# Editing a nanobody against TK1278

The surface this nanobody covers on TK1278, an archaeal DNA-binding protein, consists of two helical stretches and the loop between them. It mixes leucines and isoleucines with glutamines and charged side chains.

Target sequence: MAEDIEEIRKRKLMELQKKYLEQQKAQEEALKREMELEAQLEAIMRKILTPEARERLGRVKLVKPELARQVELLLVQLYQAGQIRERIDDAKLKRILAEIDARTRRDFKIKW

Starting nanobody: EVQLVESGGGLVQAGGSLRLSCVASGIGSNLIYMAWYRQPPGNERDWVATILASTTFYADSVKGRFTVSRDNAKNTLYLQMNSLEPEDTATYYCWDLIHRIWGQGTLVTVSS

Folding the sequences together gives this model.
Amino acid sequence: MAEDIEEIRKRKLMELQKKYLEQQKAQEEALKREMELEAQLEAIMRKILTPEARERLGRVKLVKPELARQVELLLVQLYQAGQIRERIDDAKLKRILAEIDARTRRDFKIKW
Amino acid sequence: EVQLVESGGGLVQAGGSLRLSCVASGIGSNLIYMAWYRQPPGNERDWVATILASTTFYADSVKGRFTVSRDNAKNTLYLQMNSLEPEDTATYYCWDLIHRIWGQGTLVTVSS
């Protein structure tokens, strides 16, 4: 049985609609995962940074979001290992941010 | 590949001092995120200290007596150990937290 042109066009339209919906769903799930990660990181930062340090990190997120994320993940690693015994103050966080930023510009990568 | 070689261990009297070295080599080594661990005879490895950029973290048992430092030109991490006690007797290891590589260890024996 040969399918007519109208039936072929309807199938292609349905395939495009399904593909579009799958792309939308994948985008929504990625955004949800990112929001969950941000909430988890924020919760840990409240435990391990002083208020002034958290404010600095927030400012860095606005201008250098990848640097802020790199530092957050390094600090989470220390927190999970039980190695942070006192909250990290603003001066210490400023130095960590500056040195990681400088090395990222010069070195090819710091892997996580 | 990154390699770590510790040195500087030996026999020392209680109350004495010793400086350990950890020389890093290989592509990608940069000592930005390093730790010292120790393994007392017949026991598991215990965390001693961590350095992230220029910020240091210490286990309660060594705080005030041990100091971590870094010489980037020599690609070497140091552990200065002062006021040594017999309980400090262990094999000391450096650990690269980014590359997940251990050194071979250097033995420190503190006699009473």

Numbering runs sequentially along each chain, not by an antibody scheme. Every structure and binding outcome here is computed rather than measured. Each candidate is built from the incumbent, the best design so far, and compared with it.

## Candidate 1: Ile32→Leu

Ile32, in the binder's CDR1, rests against target Ile100 and Arg103. Grafting Ile32→Leu onto the starting design is predicted to loosen its grip sharply, and the incumbent stays.

No reliable pose emerges, so contacts cannot explain the loss. Even an isomer can matter, at least among these neighbours.

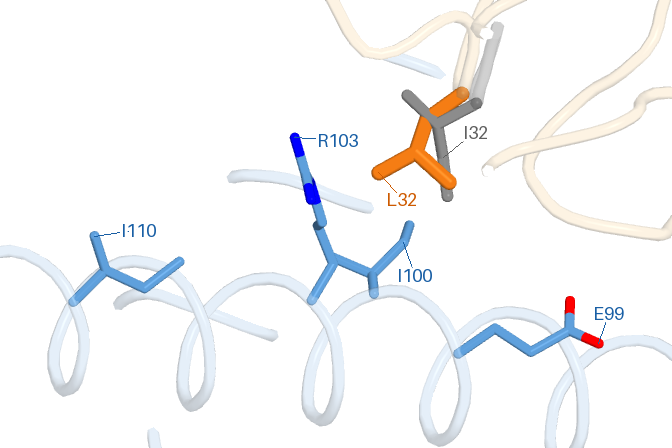
Ile32→Leu near target Glu99, Ile100 and Arg103, with the old side chain gray, the new one orange and target residues blue. Each close-up shows one of several predicted models, with close polar atoms joined by dashes; the text goes by what most predictions agree on, which may be fewer bonds.

## Candidate 2: Ser54→Gly

Ser54, in CDR2, hydrogen-bonds to target Glu99 through both side chain and backbone. Modeling suggests that, upon Ser54→Gly, the binder gains affinity, and this becomes the incumbent.

The glycine backbone bonds to target Arg95 instead, while binder Trp47 loses its hydrogen bond to target Gln83. Glycine's small size and flexibility may let CDR2 settle more comfortably against the helix.

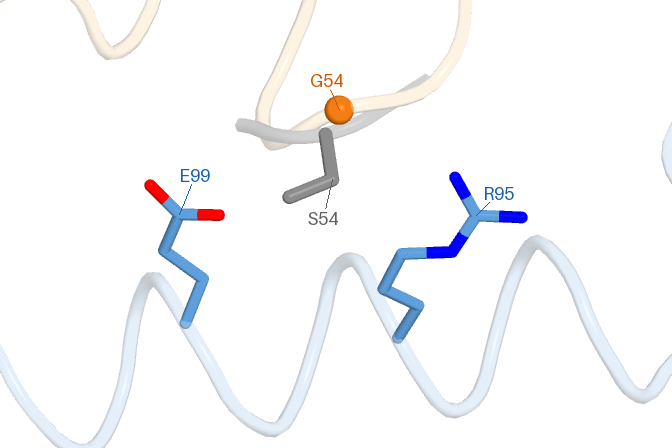
Ser54→Gly beside target Arg95 and Glu99.

## Candidate 3: Gly28→Arg, Leu52→Tyr, Ile98→Val

Gly28 in CDR1 has no steady contact, Leu52 in CDR2 meets target Leu74, Leu78 and Ile96, and Ile98 in CDR3 touches target Ile110. The predicted outcome of these edits is a much less stable complex, so they are dropped.

Tyr52 keeps leucine's partners, but neither Arg28 nor Val98 engages the target, and binder Tyr33 loses target Gln77. A polar hydroxyl may suit the nonpolar patch poorly, though no edit is isolated.

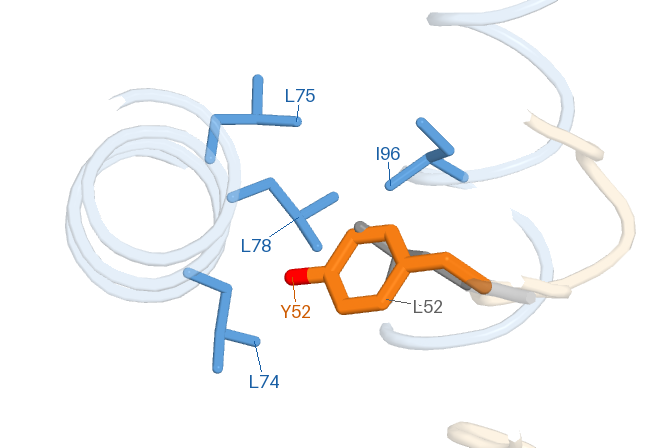
Leu52→Tyr among target Leu74, Leu75, Leu78 and Ile96.

## Candidate 4: Leu52→Pro, Phe57→His

Leu52 sits on target Leu74, Leu78 and Ile96, and Phe57, also in CDR2, on target Leu78, Ile84 and Ile88. Grafting in proline and histidine greatly loosens the predicted grip, and the incumbent stands.

The model cannot place this binder convincingly. Proline constrains the backbone and histidine brings polarity to a greasy site; either could be responsible.

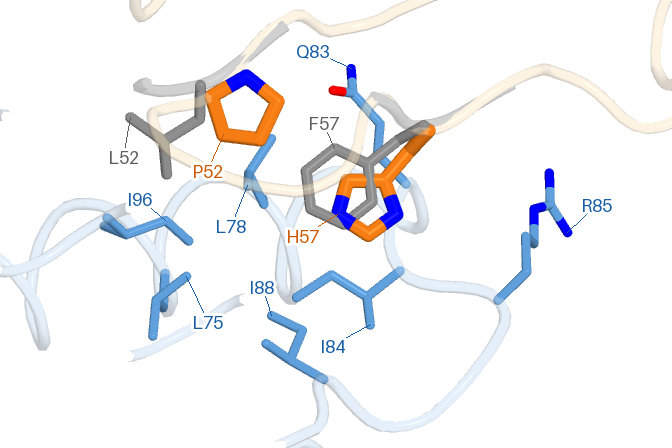
Leu52→Pro and Phe57→His laid onto the earlier pose, near target Leu78, Ile84, Ile88 and Ile96.

## Candidate 5: Leu52→Phe, Leu97→Ile

Leu52 again starts on target Leu74, Leu78 and Ile96, while Leu97 in CDR3 grazes target Gln77. Modeling suggests that the binder loses affinity with this pair, which is set aside.

Phe52 additionally reaches target Leu75 and Ile100, and Ile97 still grazes Gln77. Binder Ile32 picks up target Trp112, but binder Arg70 approaches the like-charged target Arg103. Repulsion or crowding may outweigh the extra packing.

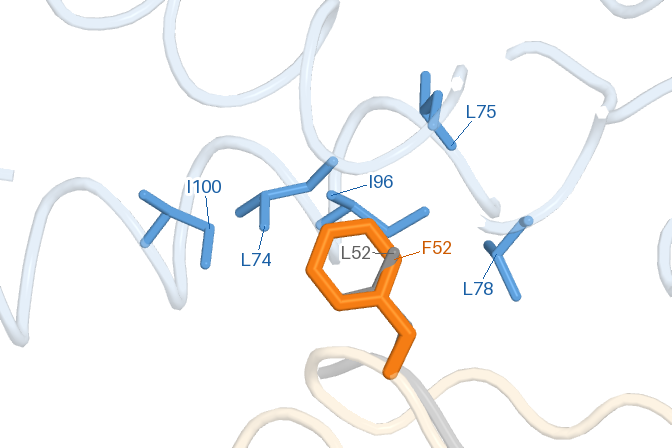
Leu52→Phe among target Leu74, Leu75, Leu78, Ile96 and Ile100.

## Candidate 6: Ile32→Leu, Tyr33→Met, Ile98→Leu

In the incumbent, Ile32 touches target Arg103 and Ile98 touches target Ile110. Tyr33, in CDR1, lies across target Leu74, Gln77 and Leu78 and hydrogen-bonds to Leu74's backbone. The computed outcome is a more stable complex, and all three edits carry forward.

Leu32 spans target Glu99, Ile100 and Arg103, Met33 keeps tyrosine's packing without its hydrogen bond, and Leu98 brushes target Leu74. The gain comes despite binder Leu52 losing Leu74 and binder Arg70 nearing Arg103. Ile32→Leu fared badly alone in the starting design, so its value seems to depend on context. Perhaps flexible methionine accommodates it, but credit belongs to the set.

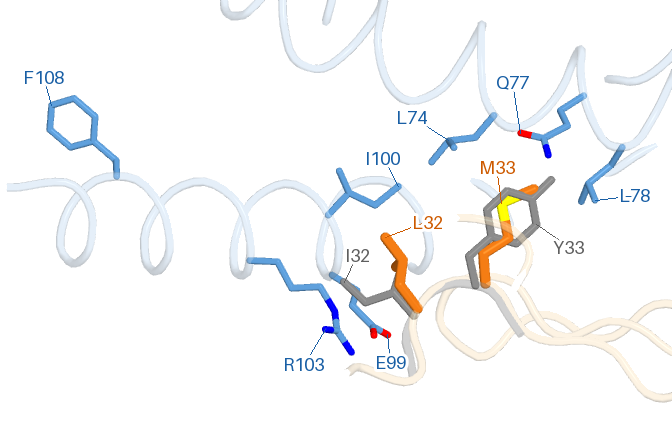
Tyr33→Met and Ile32→Leu with target Leu74, Gln77, Leu78, Glu99, Ile100 and Arg103.

## Candidate 7: Asn30→Asp

Asn30, in CDR1, only brushes target Arg103. Grafting Asn30→Asp onto the incumbent leaves its predicted grip about the same, and the edit is not kept.

Asp30 forms a salt bridge with Arg103; binder Leu52 regains target Leu74, while binder Leu32 loses target Ile100. The bridge may only just repay the cost of stripping water from its charges.

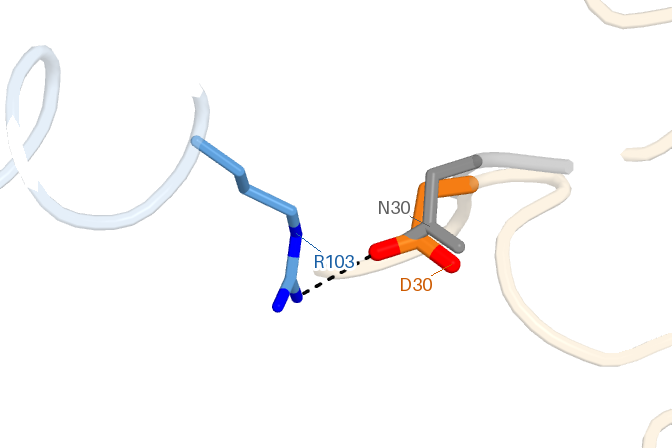
Asn30→Asp beside target Arg103.

## Candidate 8: Leu97→Val

Leu97 lightly touches target Gln77, Leu78 and Gln83. Modeling suggests that, upon Leu97→Val, the binder roughly retains its affinity, so the incumbent remains.

Valine grazes only Gln77. Binder Thr55 gains a hydrogen bond to target Arg95, and target Leu74 trades binder Met33 for Leu52. Position 97 probably contributes too little for this trimming to matter.

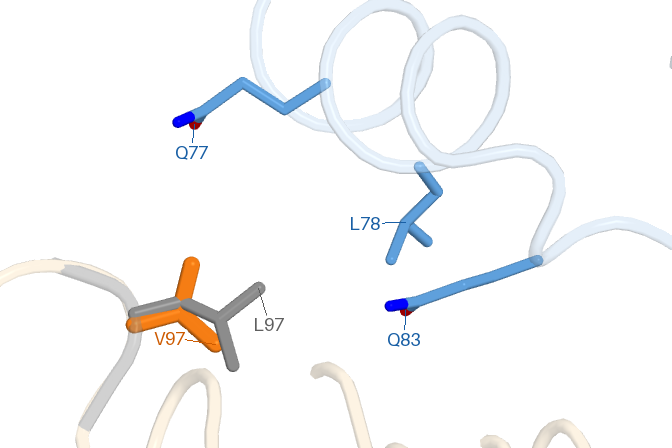
Leu97→Val near target Gln77, Leu78 and Gln83.

## Candidate 9: Leu31→Val, Leu98→Val

Leu31 in CDR1 skims target Arg103, and Leu98 skims target Leu74. The predicted outcome of the two valines is a strongly destabilized complex, and neither is kept.

The binder shifts: Val31 has no steady contact and Val98 now meets Arg103. Binder Asn30 gains hydrogen bonds to target Glu99 and Arg103, but Leu32 loses target Ile100 and Arg103, and Met33 loses Leu74. These lightly contacting leucines may help position the loops.

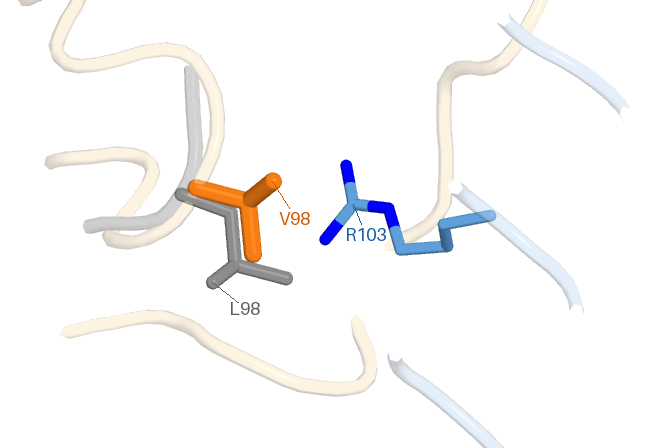
Leu98→Val near target Arg103, with the old binder laid onto the new pose.

## Candidate 10: Leu31→Ile

Leu31 has just its glancing contact with target Arg103. Grafting in isoleucine leaves the modelled grip essentially unchanged, and the incumbent stays.

Ile31 skims target Glu99, binder Ser29 and Asn30 hydrogen-bond to Arg103, and binder Arg70 moves away from it. The contacts do not explain why these apparent benefits bring no gain.

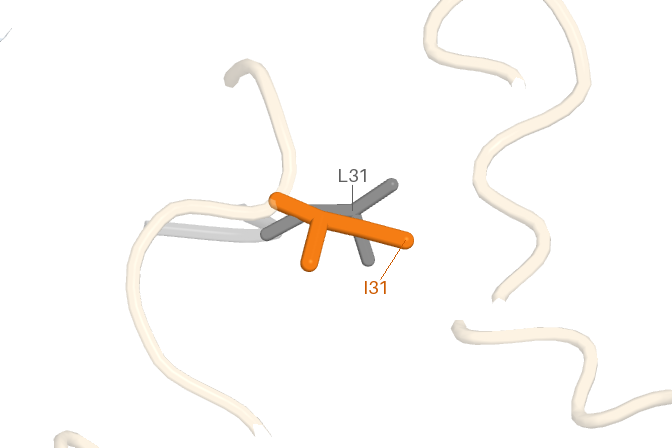
Leu31→Ile, with no target residue close enough to draw.

## Candidate 11: Met33→Leu, Ala53→Glu

Met33 covers target Leu74, Gln77 and Leu78, and Ala53 in CDR2 sits against target Ile96 and Glu99. Modeling suggests that the binder loses much of its affinity, and both edits are discarded.

There is no dependable pose. Glutamate would put bulk and negative charge beside Glu99, a plausible cause, although the branched Leu33 may contribute.

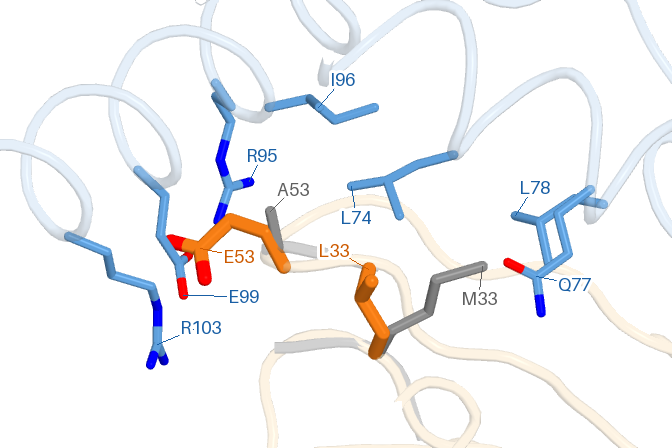
Met33→Leu and Ala53→Glu laid onto the earlier pose, near target Leu74, Gln77, Leu78, Ile96 and Glu99.

## Candidate 12: Gly54→Tyr

Gly54 now makes only faint contact with target Glu99. The computed outcome of Gly54→Tyr is a far less stable complex, so glycine stays.

No trustworthy arrangement is found. With glycine ahead of serine and tyrosine far behind, this position likely needs little bulk or an unusually free backbone.

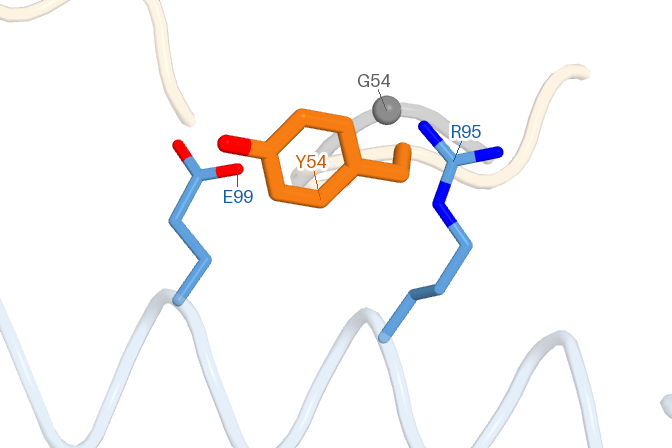
Gly54→Tyr laid onto the earlier pose, beside target Arg95 and Glu99.

## Candidate 13: Leu32→Tyr, Thr50→Asn

Leu32 contacts target Glu99, Ile100 and Arg103. Thr50, in CDR2, touches target Leu78 and hydrogen-bonds to target Gln83. Grafting on both edits is predicted to loosen the grip severely, and the incumbent holds.

The complex cannot be modelled with confidence. Tyrosine may be too large, or asparagine may fail to reproduce threonine's pairing of a methyl with a hydroxyl.

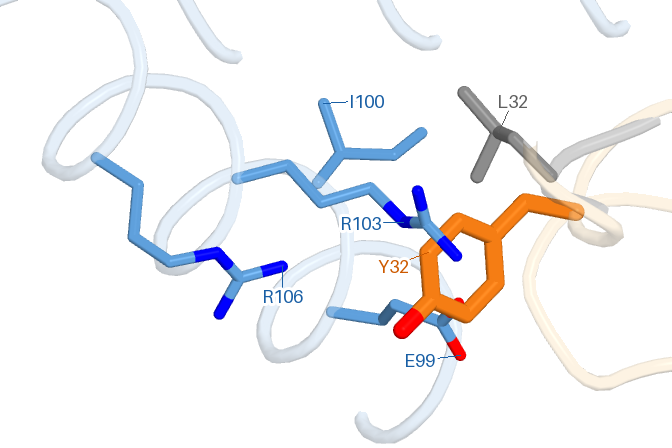
Leu32→Tyr laid onto the earlier pose, near target Glu99, Ile100 and Arg103.

## Candidate 14: Tyr58→Trp

Tyr58, in CDR2, just reaches target Arg85. Modeling suggests that, upon Tyr58→Trp, affinity falls steeply, and the edit is dropped.

Tryptophan still only grazes Arg85, but the pose moves. Binder Trp47 gains Arg85 and Ala53 gains target Arg95, while Leu32 loses target Ile100 and Arg103, and Met33 loses target Leu74. The larger ring may tilt CDR1 away from its seat.

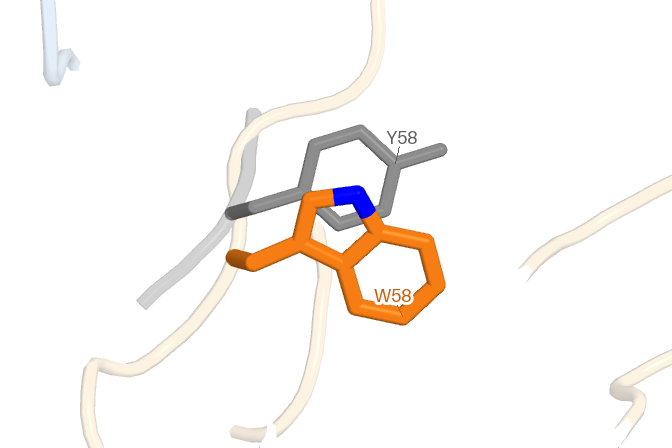
Tyr58→Trp, with no target residue near enough to draw.

## Candidate 15: Ala53→Asn, Thr55→Asp

Ala53 rests on target Ile96 and Glu99, and Thr55, also in CDR2, on target Lys92 and Ile96. The predicted outcome is heavy destabilization of the complex, so the incumbent remains.

No credible pose results. Aspartate might seem a good partner for Lys92, but both edits bring strongly polar groups to Ile96, which probably prefers nonpolar cover.

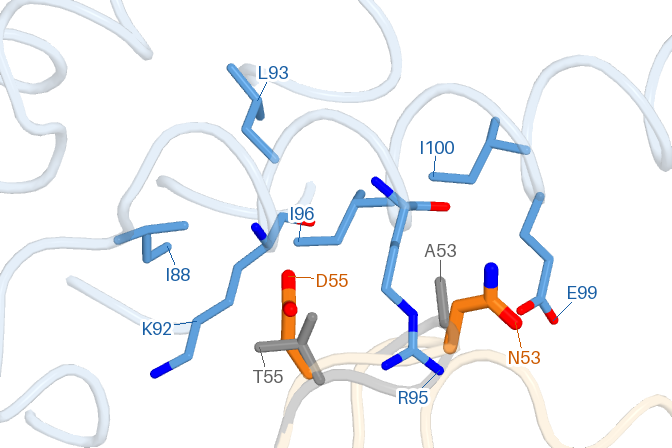
Ala53→Asn and Thr55→Asp laid onto the earlier pose, near target Lys92, Arg95, Ile96 and Glu99.

## Candidate 16: Thr55→Val, Thr56→Pro

Thr55 lies against target Lys92 and Ile96, while its neighbour Thr56 has no steady contact. Grafting both edits onto the incumbent improves its predicted grip, making this the new incumbent.

Val55 keeps both partners and adds target Arg95, though binder Leu32 loses target Ile100. Pro56 makes no lasting contact. Swapping a hydroxyl for a methyl may suit Ile96 and the hydrocarbon stems of lysine and arginine, and proline may stiffen the loop. Their contributions cannot be separated.

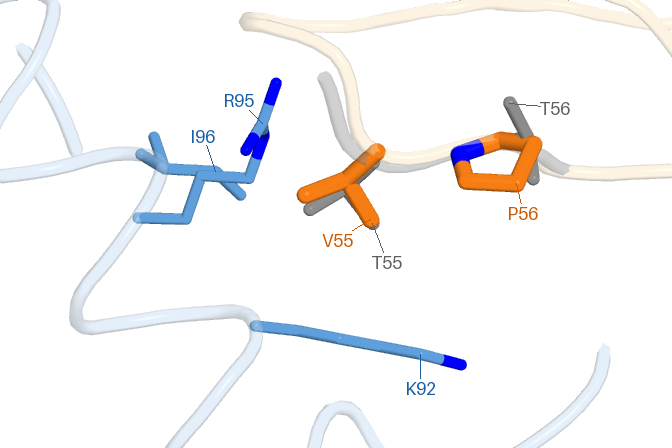
Thr55→Val and Thr56→Pro beside target Lys92, Arg95 and Ile96.

## Candidate 17: Asn30→Ala, Leu31→Glu, Phe57→Ile

Asn30 leans on target Arg103, Leu31 grazes it, and Phe57 covers target Leu78, Ile84 and Ile88. Modeling suggests a large loss of affinity, and none of these edits survives.

The binder finds no convincing position. Isoleucine may fill the site less well than a flat ring, but the CDR1 edits could equally be at fault.

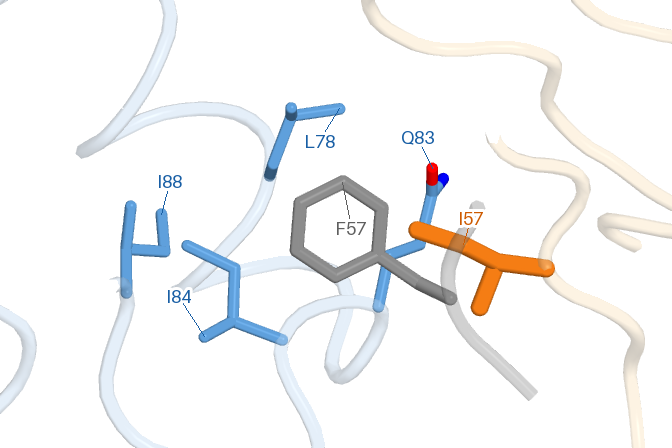
Phe57→Ile among target Leu78, Gln83, Ile84 and Ile88.

## Candidate 18: Met33→Phe, Thr50→Asp, Leu52→Ala

Met33, Thr50 and Leu52 all touch target Leu78. Met33 also meets target Leu74 and Gln77, Thr50 bonds to target Gln83, and Leu52 reaches target Ile96. The computed outcome is a greatly destabilized complex, and the incumbent is retained.

Without a reliable pose, the cause is uncertain. Aspartate would bring charge against Leu78, alanine could leave a cavity, and phenylalanine is stiffer than methionine.

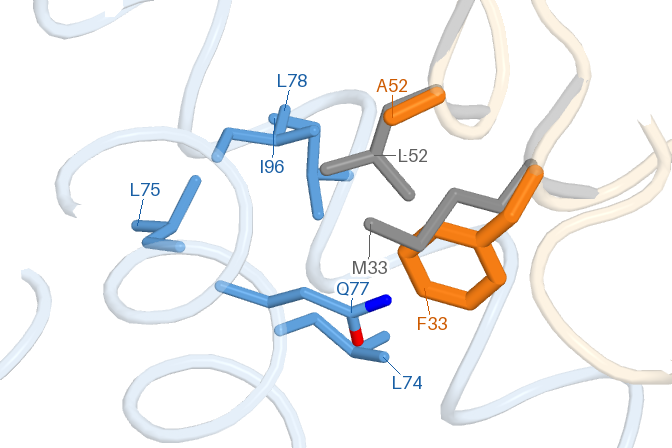
Met33→Phe and Leu52→Ala laid onto the earlier pose, near target Leu74, Gln77, Leu78 and Ile96.

## Candidate 19: Met33→His, Leu52→Val, Phe57→Gly

These binder positions also converge on target Leu78, with Met33 extending to target Leu74 and Gln77, Leu52 to Ile96, and Phe57 to Ile84 and Ile88. Grafting in all three edits drastically loosens the predicted grip, so they are left out.

The model settles on no clear pose. Each edit removes nonpolar surface, which probably leaves Leu78 and its neighbours poorly covered.

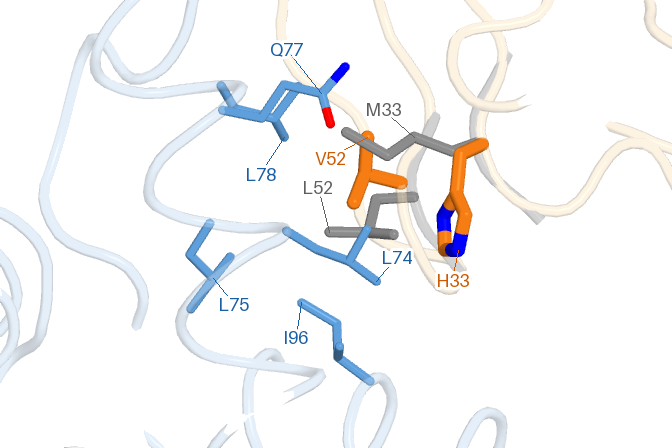
Leu52→Val and Met33→His laid onto the earlier pose, near target Leu74, Gln77, Leu78 and Ile96.

## What this target wants from a binder

The best design is candidate 16, carrying Ile32→Leu, Tyr33→Met, Ser54→Gly, Thr55→Val, Thr56→Pro and Ile98→Leu. It is predicted to bind far better than the start, with a confidently modelled interface.

Final nanobody: EVQLVESGGGLVQAGGSLRLSCVASGIGSNLLMMAWYRQPPGNERDWVATILAGVPFYADSVKGRFTVSRDNAKNTLYLQMNSLEPEDTATYYCWDLLHRIWGQGTLVTVSS

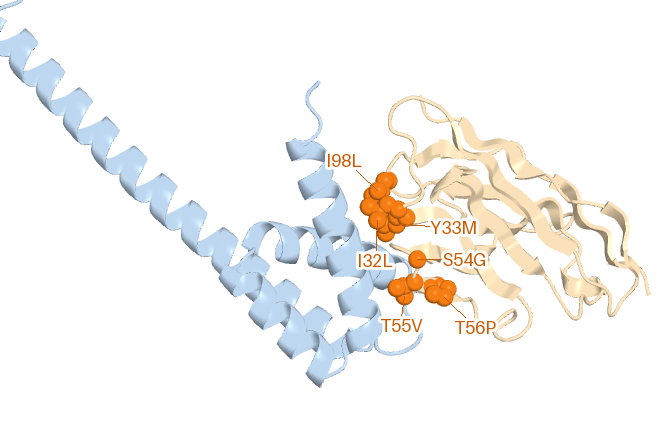
The final complex, with the target pale blue, the binder pale orange and side chains that differ from the start as orange spheres.

The predictions favor close-fitting nonpolar cover for target Leu78, Ile96 and their neighbours: flexible methionine at binder position 33, leucine at 52 and phenylalanine at 57. Along the target's helix from Lys92 to Arg103, they favor small residues, namely Ala53, Gly54 and Val55, the last accompanied by Pro56. Leu32 is favored in company with Met33 and Leu98. Most of these preferences rest on combined edits.

Polar contacts complete the modelled interface. Binder Thr50 and framework Tyr37 hydrogen-bond to target Gln83. Framework Asp60, Lys63 and Arg70 form salt bridges with target Arg85, Glu86 and Glu99 respectively, though the framework was never varied.

The predictions argue against bulk at binder position 54 and tryptophan at 58. More tentatively, they disfavor charged or strongly polar groups facing target Leu78 and Ile96, shrinking binder residues 52 or 57, and valine at 98. Extra polar contacts with target Arg103 bring no predicted gain, so preserving the fit over the nonpolar patch appears to matter more.